# Substitutions in a nanobody against a winged helix-turn-helix protein

The target is a winged helix-turn-helix domain-containing protein from Enterobacteriaceae.

Target sequence: MDKKVILDCEKMTLSCDRESLRISESECNLLIAFHEGLFKKDDLIAWVWGRKGVVVSSASYYKLINQLRGSFEKVGLPPSAVLTRPKVGVMLSVSIES

Starting nanobody, numbered sequentially along the chain: QVQLVESGGGLVQPGRSLRLSCAASGYDVSNYFMAWYRQAPGKQRELVASILKSGLTQYADSVKGRFTISRDNGKNTVYLQMNSLKPEDTAVYYCNVHSPDYWGQGTQVTVSS

Predicted complex (target, then binder):
Amino acid sequence: MDKKVILDCEKMTLSCDRESLRISESECNLLIAFHEGLFKKDDLIAWVWGRKGVVVSSASYYKLINQLRGSFEKVGLPPSAVLTRPKVGVMLSVSIES
Amino acid sequence: QVQLVESGGGLVQPGRSLRLSCAASGYDVSNYFMAWYRQAPGKQRELVASILKSGLTQYADSVKGRFTISRDNGKNTVYLQMNSLKPEDTAVYYCNVHSPDYWGQGTQVTVSS
């Protein structure tokens, strides 16, 4: 997969080819975590929600993952760009540029 | 063998400051997601501050603007500068690396009149 995926967390946008989409703060933080090499559920939750001081349910975590898949789809990326590996975590199959 | 040793805790009056240190051995702090957590009696352990490999930081909403996490790679040490301390900050503070698999033993911070 050689498409350029561009993340701009100042503008809160995700771009691929000629498609651009405004994304949520949580999606931006999740993409930052992936860029930094985090993949385990607990690490992703700690980075994305740790500042709020609340217990995050598995449902909320998976909802954010699915939201990100939707955002990727809207900019022309396949569902496989976000890989769920059972018992390992969640990873990207594409590179993020910022 | 990985060891994380917290220090710098103590008893202080509200409004004062403390600086916590987390010295690491057997582990290079520069390459990983590092965090400070705290646990008050009868409460769940909560994230206080975190720092990514790149140096990007995040803070719990309850401490934002008052606490600063930093890292000195030359000393293999992570710091937590805690300003404007409140009684609500009273807890045991833990240094953490990776998916909480490595934890220090904690350092007590008590903020009381």

All structures and effects on binding here are computed predictions rather than measurements.

## Phenylalanine 33 to leucine and serine 99 to methionine

What this pair does to predicted binding is reduce it sharply. In the starting design, our first parent, Phe33 of CDR1 rests against target Leu38, Asp43, Ala46 and Trp47, while Ser99 of CDR3 hydrogen-bonds to target Asp43. The candidate cannot be placed reliably on the target. Methionine lacks serine's hydroxyl, but neither substitution can be blamed individually.

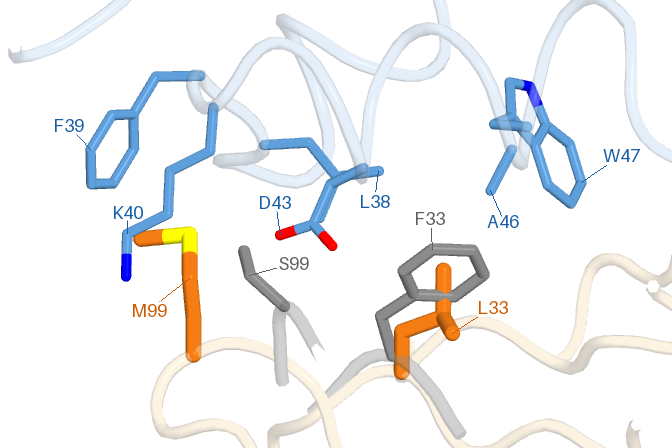
Leu33 and Met99 overlaid on the parent's pose near target Leu38, Asp43 and Trp47, with old side chains gray, new ones orange and target residues blue. These views use one predicted model apiece and draw its polar contacts as dashes; the description keeps to bonds found in a majority of the models.

## Tyrosine 59 to phenylalanine

The computed verdict is inconsequential, so the parent stays. Either ring at this CDR2 position only grazes target Arg51, suggesting that the tyrosine hydroxyl contributes little.

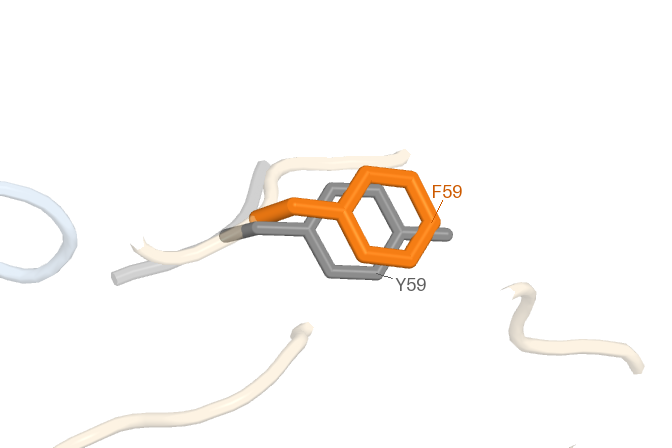
Tyrosine 59 to phenylalanine, with no target residue near enough to draw.

## Histidine 98 to arginine

Taken alone, this substitution may well leave predicted binding as tight as the parent's. In CDR3, His98 only brushes target Asp43, whereas arginine forms a salt bridge with it and a hydrogen bond to the backbone of target Asp42. Binder Lys53 also gains a hydrogen bond to the backbone of target Glu36. Extra polar contacts need not help, perhaps because they replace good interactions with water. The parent is retained.

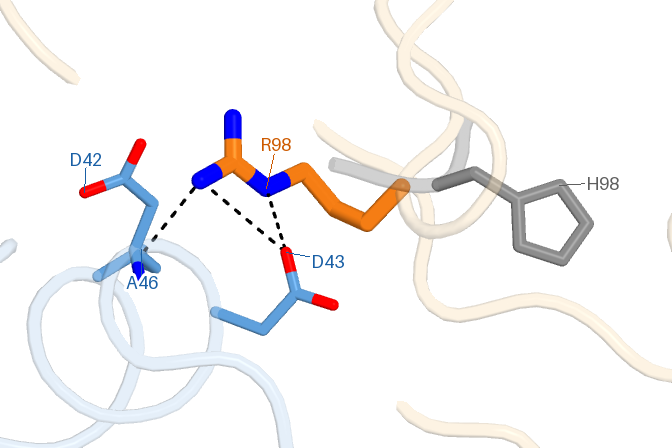
Histidine 98 to arginine beside target Asp42, Asp43 and Ala46.

## Leucine 52 to aspartate and glutamine 58 to valine

With these CDR2 substitutions, the complex is expected to form far less readily. The parent's Leu52 lies against target Glu36 and Trp47. Its Gln58 also leans on that tryptophan, hydrogen-bonding to its backbone and to target Asn29. The candidate has no dependable binding position, which could reflect the new charge, the lost amide or both.

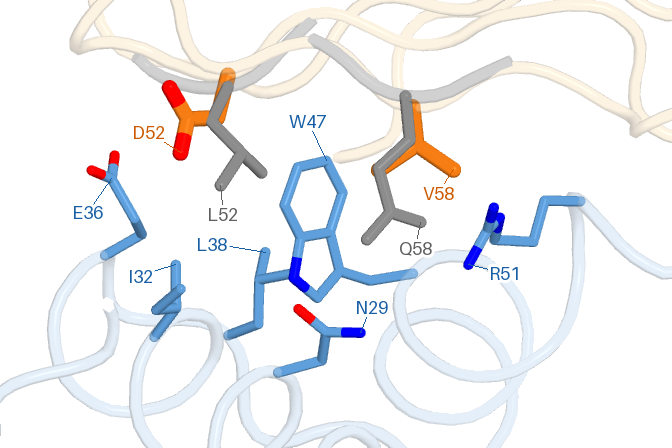
Asp52 and Val58 overlaid on the parent's pose near target Asn29, Glu36 and Trp47.

## Lysine 53 to threonine and threonine 57 to leucine

The effect on modelled binding is a large reduction. In the parent's CDR2, Lys53 only skims target Glu36 and Thr57 only skims target Trp47, yet the candidate's placement becomes uncertain. Losing a positive charge near a glutamate might matter, but such light contacts do not explain the result.

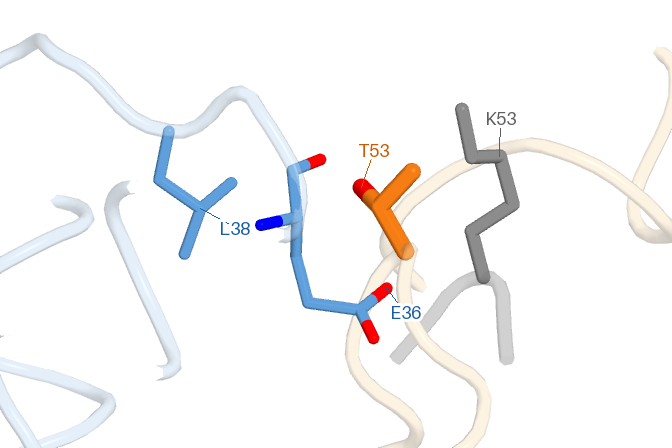
Lysine 53 to threonine overlaid on the parent's pose near target Glu36 and Leu38.

## Leucine 56 to aspartate

The predicted verdict is strongly detrimental. Leu56 of CDR2 sits at the edge of target Ile32, Glu36 and Trp47, and with aspartate no convincing complex emerges. A carboxylate probably suits neither the two hydrophobic neighbours nor the acidic one, even where contact is light.

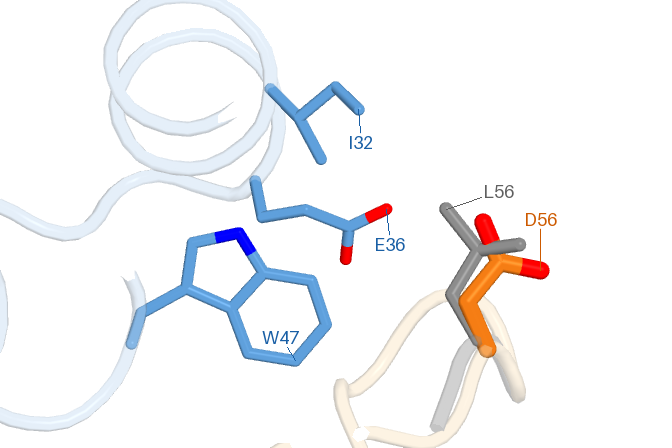
Leucine 56 to aspartate overlaid on the parent's pose near target Ile32, Glu36 and Trp47.

## Leucine 52 to glutamate

On its own, this substitution is predicted to make binding much weaker. Leucine's packing against target Glu36 and Trp47 gives way to an uncertain arrangement. Glutamate plausibly removes nonpolar cover from the tryptophan while bringing like charges together.

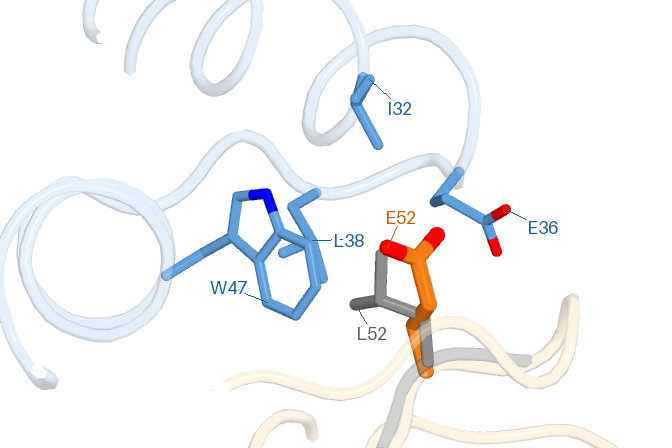
Leucine 52 to glutamate overlaid on the parent's pose near target Glu36, Leu38 and Trp47.

## Glutamine 58 to isoleucine

If the binder takes isoleucine here, its complex is expected to form far less readily. Isoleucine's side chain cannot reproduce glutamine's hydrogen bonds to target Asn29 and the Trp47 backbone, and no reliable placement remains. Either glutamine's polarity or its slender, flexible shape may be needed.

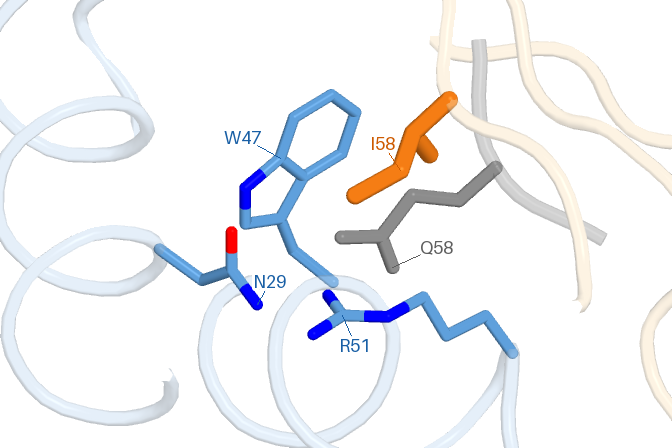
Glutamine 58 to isoleucine with target Asn29, Trp47 and Arg51.

## Phenylalanine 33 to isoleucine and glutamine 58 to valine

What these substitutions do to predicted binding is weaken it greatly. Side chains that branch near the backbone replace both the ring against target Leu38 and Trp47 and the amide bonded to target Asn29. The candidate's position is unresolved, and the two effects cannot be separated.

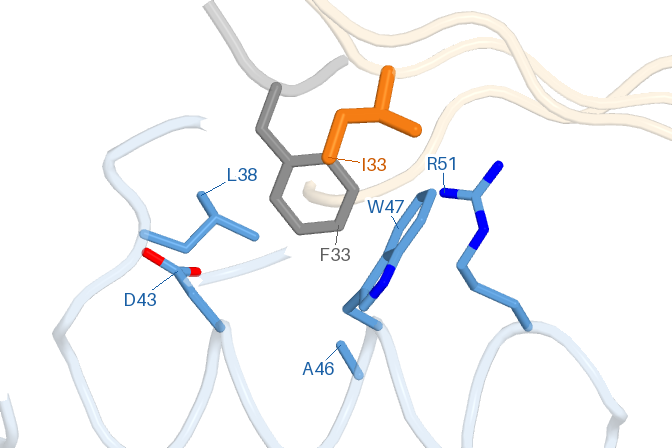
Phenylalanine 33 to isoleucine with target Leu38, Asp43, Ala46 and Trp47.

## Serine 54 to leucine

The computed verdict is detrimental. Ser54 of CDR2 hydrogen-bonds to target Glu36 through both backbone and side chain, while the candidate has no well-defined fit. Leucine removes the hydroxyl and adds bulk, probably disturbing this close grip on the glutamate.

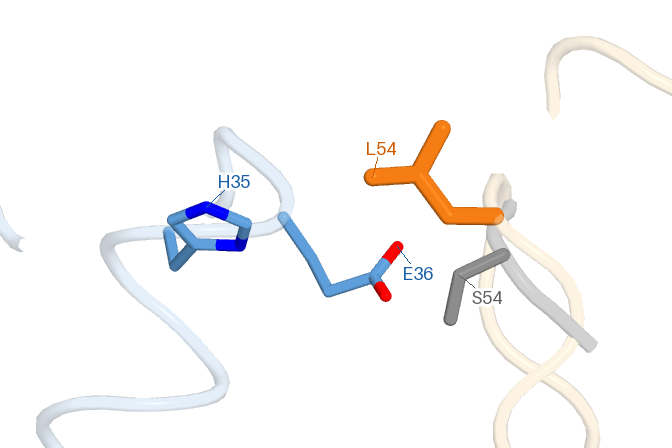
Serine 54 to leucine with target His35 and Glu36.

## Histidine 98 to lysine

Taken alone, lysine is predicted to give about the parent's affinity, and it is not kept. It packs against target Asp43, which histidine hardly reaches. As with arginine, a positive charge beside this acid brings no evident benefit.

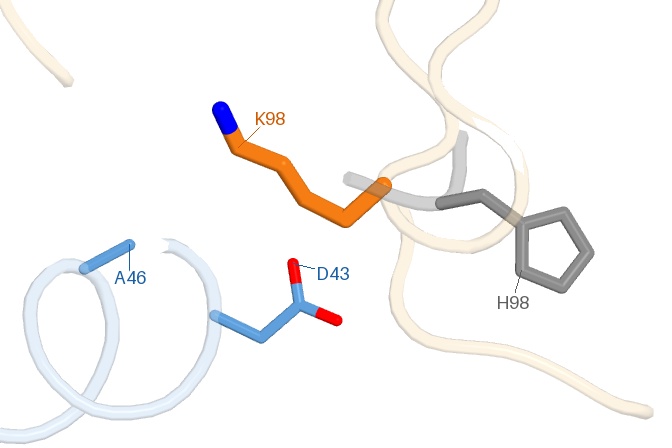
Histidine 98 to lysine beside target Asp43 and Ala46.

## Glutamine 58 to glutamate

With glutamate here, the complex is expected to form less readily, and its geometry becomes uncertain. Glutamate keeps glutamine's shape but cannot donate a side-chain hydrogen bond. Its charge may therefore fit poorly where the neutral amide meets target Asn29 and Trp47.

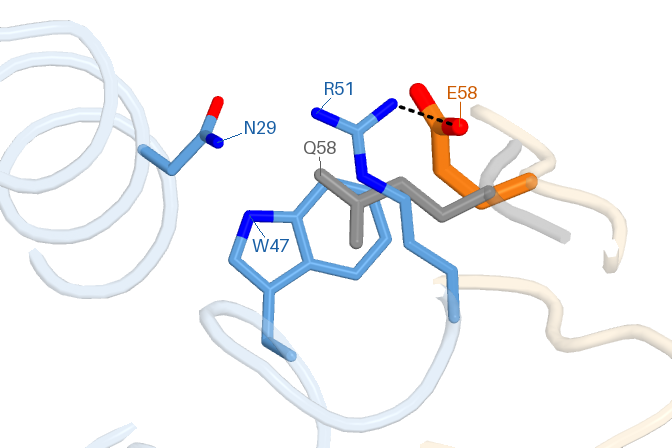
Glutamine 58 to glutamate with target Asn29, Trp47 and Arg51.

## Threonine 57 to alanine

What this substitution does to predicted binding is improve it. Both threonine and alanine make only glancing contact with target Trp47, so the contacts do not explain the gain. The candidate becomes the parent, carrying Ala57 forward.

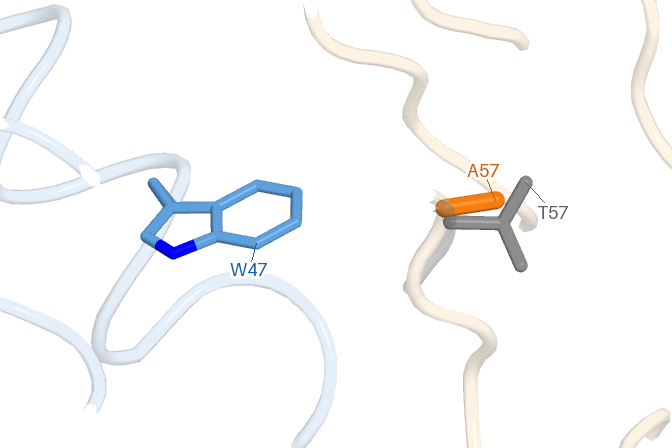
Threonine 57 to alanine near target Trp47.

## Phenylalanine 33 to glycine

Against the new parent, the modelled verdict is detrimental. Glycine gives up the ring's contacts with target Leu38, Asp43, Ala46 and Trp47. Binder His98 now meets target Leu38, and binder Ser99 trades packing against target Lys40 for a backbone hydrogen bond to target Asp43. These adjustments apparently cannot make up for the missing side chain.

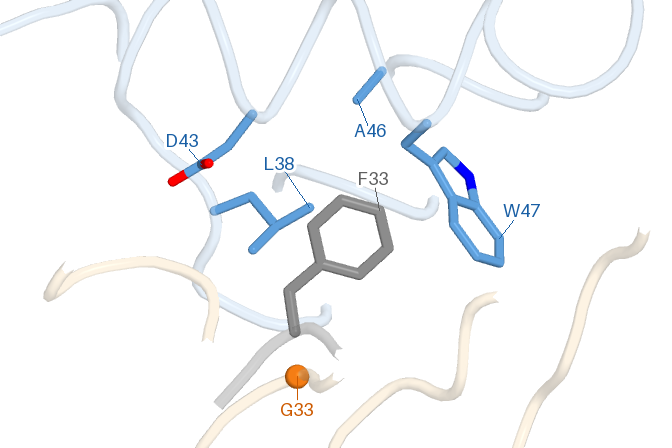
Phenylalanine 33 to glycine with target Leu38, Asp43, Ala46 and Trp47.

## Tyrosine 32 to lysine and phenylalanine 33 to leucine

Taken together, these CDR1 substitutions may well tighten predicted binding, and both pass into the new parent. Position 32 has no consistent target contact before or after. Leu33 keeps phenylalanine's packing with target Leu38 and Trp47, but not with Asp43 and Ala46. Elsewhere, binder Leu47 gains contact with target Arg51, binder His98 meets target Ala46, and binder Lys53 hydrogen-bonds to the backbone of target Glu36.

Neither substitution earns the credit alone. Leu33 also appears in the first candidate, which fares far worse than its parent, so the accompanying residues evidently matter.

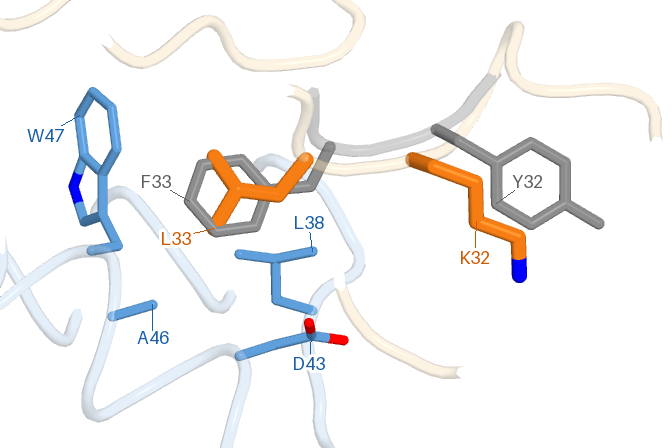
Tyrosine 32 to lysine and phenylalanine 33 to leucine with target Leu38, Asp43, Ala46 and Trp47.

## Leucine 52 to phenylalanine

If the binder takes phenylalanine here, the complex is expected to form far less readily. The parent's Leu52 nestles among target Glu36, Leu38 and Trp47, while the candidate has no trustworthy placement. Hydrophobicity alone seems insufficient, since the larger, rigid ring may not fit.

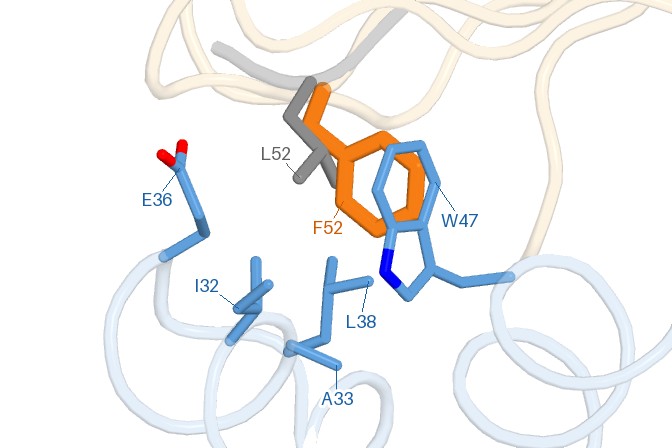
Leucine 52 to phenylalanine overlaid on the parent's pose near target Glu36, Leu38 and Trp47.

## Glutamine 58 to leucine

The effect on computed binding is a steep reduction. In this parent, Gln58 lies against target Trp47 and Arg51 without its earlier hydrogen bonds, and leucine touches the same residues. The contacts therefore leave the loss unexplained, and caution against attributing the preference for glutamine to hydrogen bonding alone.

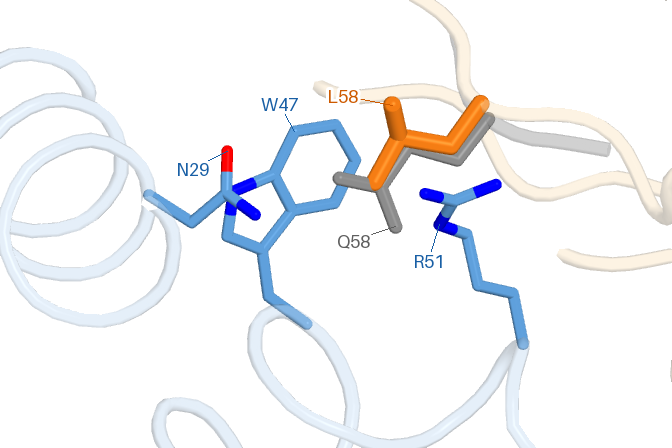
Glutamine 58 to leucine with target Asn29, Trp47 and Arg51.

## Histidine 98 to alanine

The predicted verdict is beneficial, and Ala98 is kept. Histidine rests against target Ala46, whereas alanine only grazes target Asp42, Asp43 and Ala46. Meanwhile, binder Leu33 gains packing with target Asp43 and Ala46, and binder Ser99 gains a backbone hydrogen bond to that aspartate. A small residue may let its neighbours settle closer, which would fit the lack of benefit from arginine and lysine.

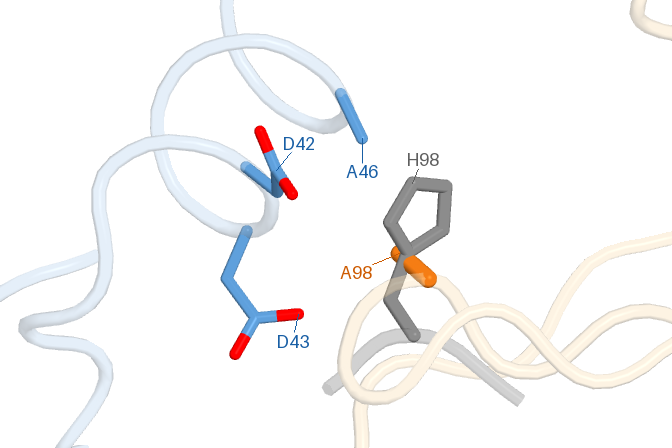
Histidine 98 to alanine beside target Asp42, Asp43 and Ala46.

## The design with Lys32, Leu33, Ala57 and Ala98

The best design carries these four substitutions. It is predicted to bind far better than the starting nanobody, with moderate confidence in the modelled interface.

Final sequence: QVQLVESGGGLVQPGRSLRLSCAASGYDVSNKLMAWYRQAPGKQRELVASILKSGLAQYADSVKGRFTISRDNGKNTVYLQMNSLKPEDTAVYYCNVASPDYWGQGTQVTVSS

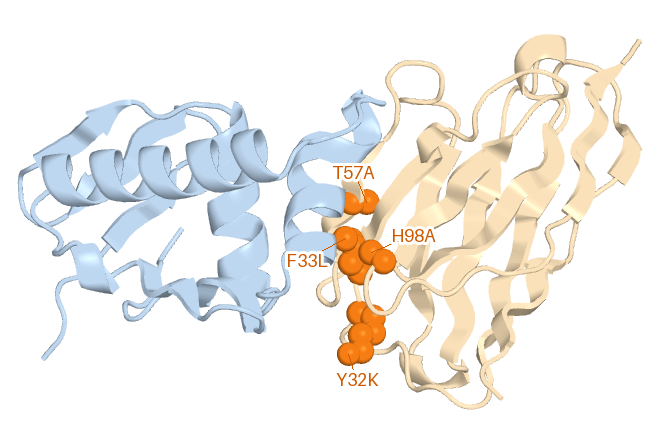
The whole final complex, with the target pale blue, the binder pale orange and the substituted side chains as orange spheres.

## What this target wants from a binder

The predictions favor medium-sized hydrophobic side chains around target Leu38 and Trp47. Binder Leu33 and Leu52 contact both, and Leu56 adds cover on the tryptophan. At binder position 58, beside target Trp47 and Arg51, glutamine is preferred to every replacement tried.

Around this core, the favored design holds target Glu36 through hydrogen bonds from Lys53 and the small, polar Ser54, and target Asp43 through the Ser99 backbone. In the binder framework, Leu47 meets target Gly50 and Arg51, and Asp61 forms a salt bridge with that arginine despite the like charge of binder Lys64 nearby. These framework positions remain untested.

The predictions also favor alanine at binder positions 57 and 98, where direct contact is light. They argue against acidic residues at 52, 56 and 58, an aromatic ring at 52, a bulky hydrophobic residue at 54, and removing the side chain at 33.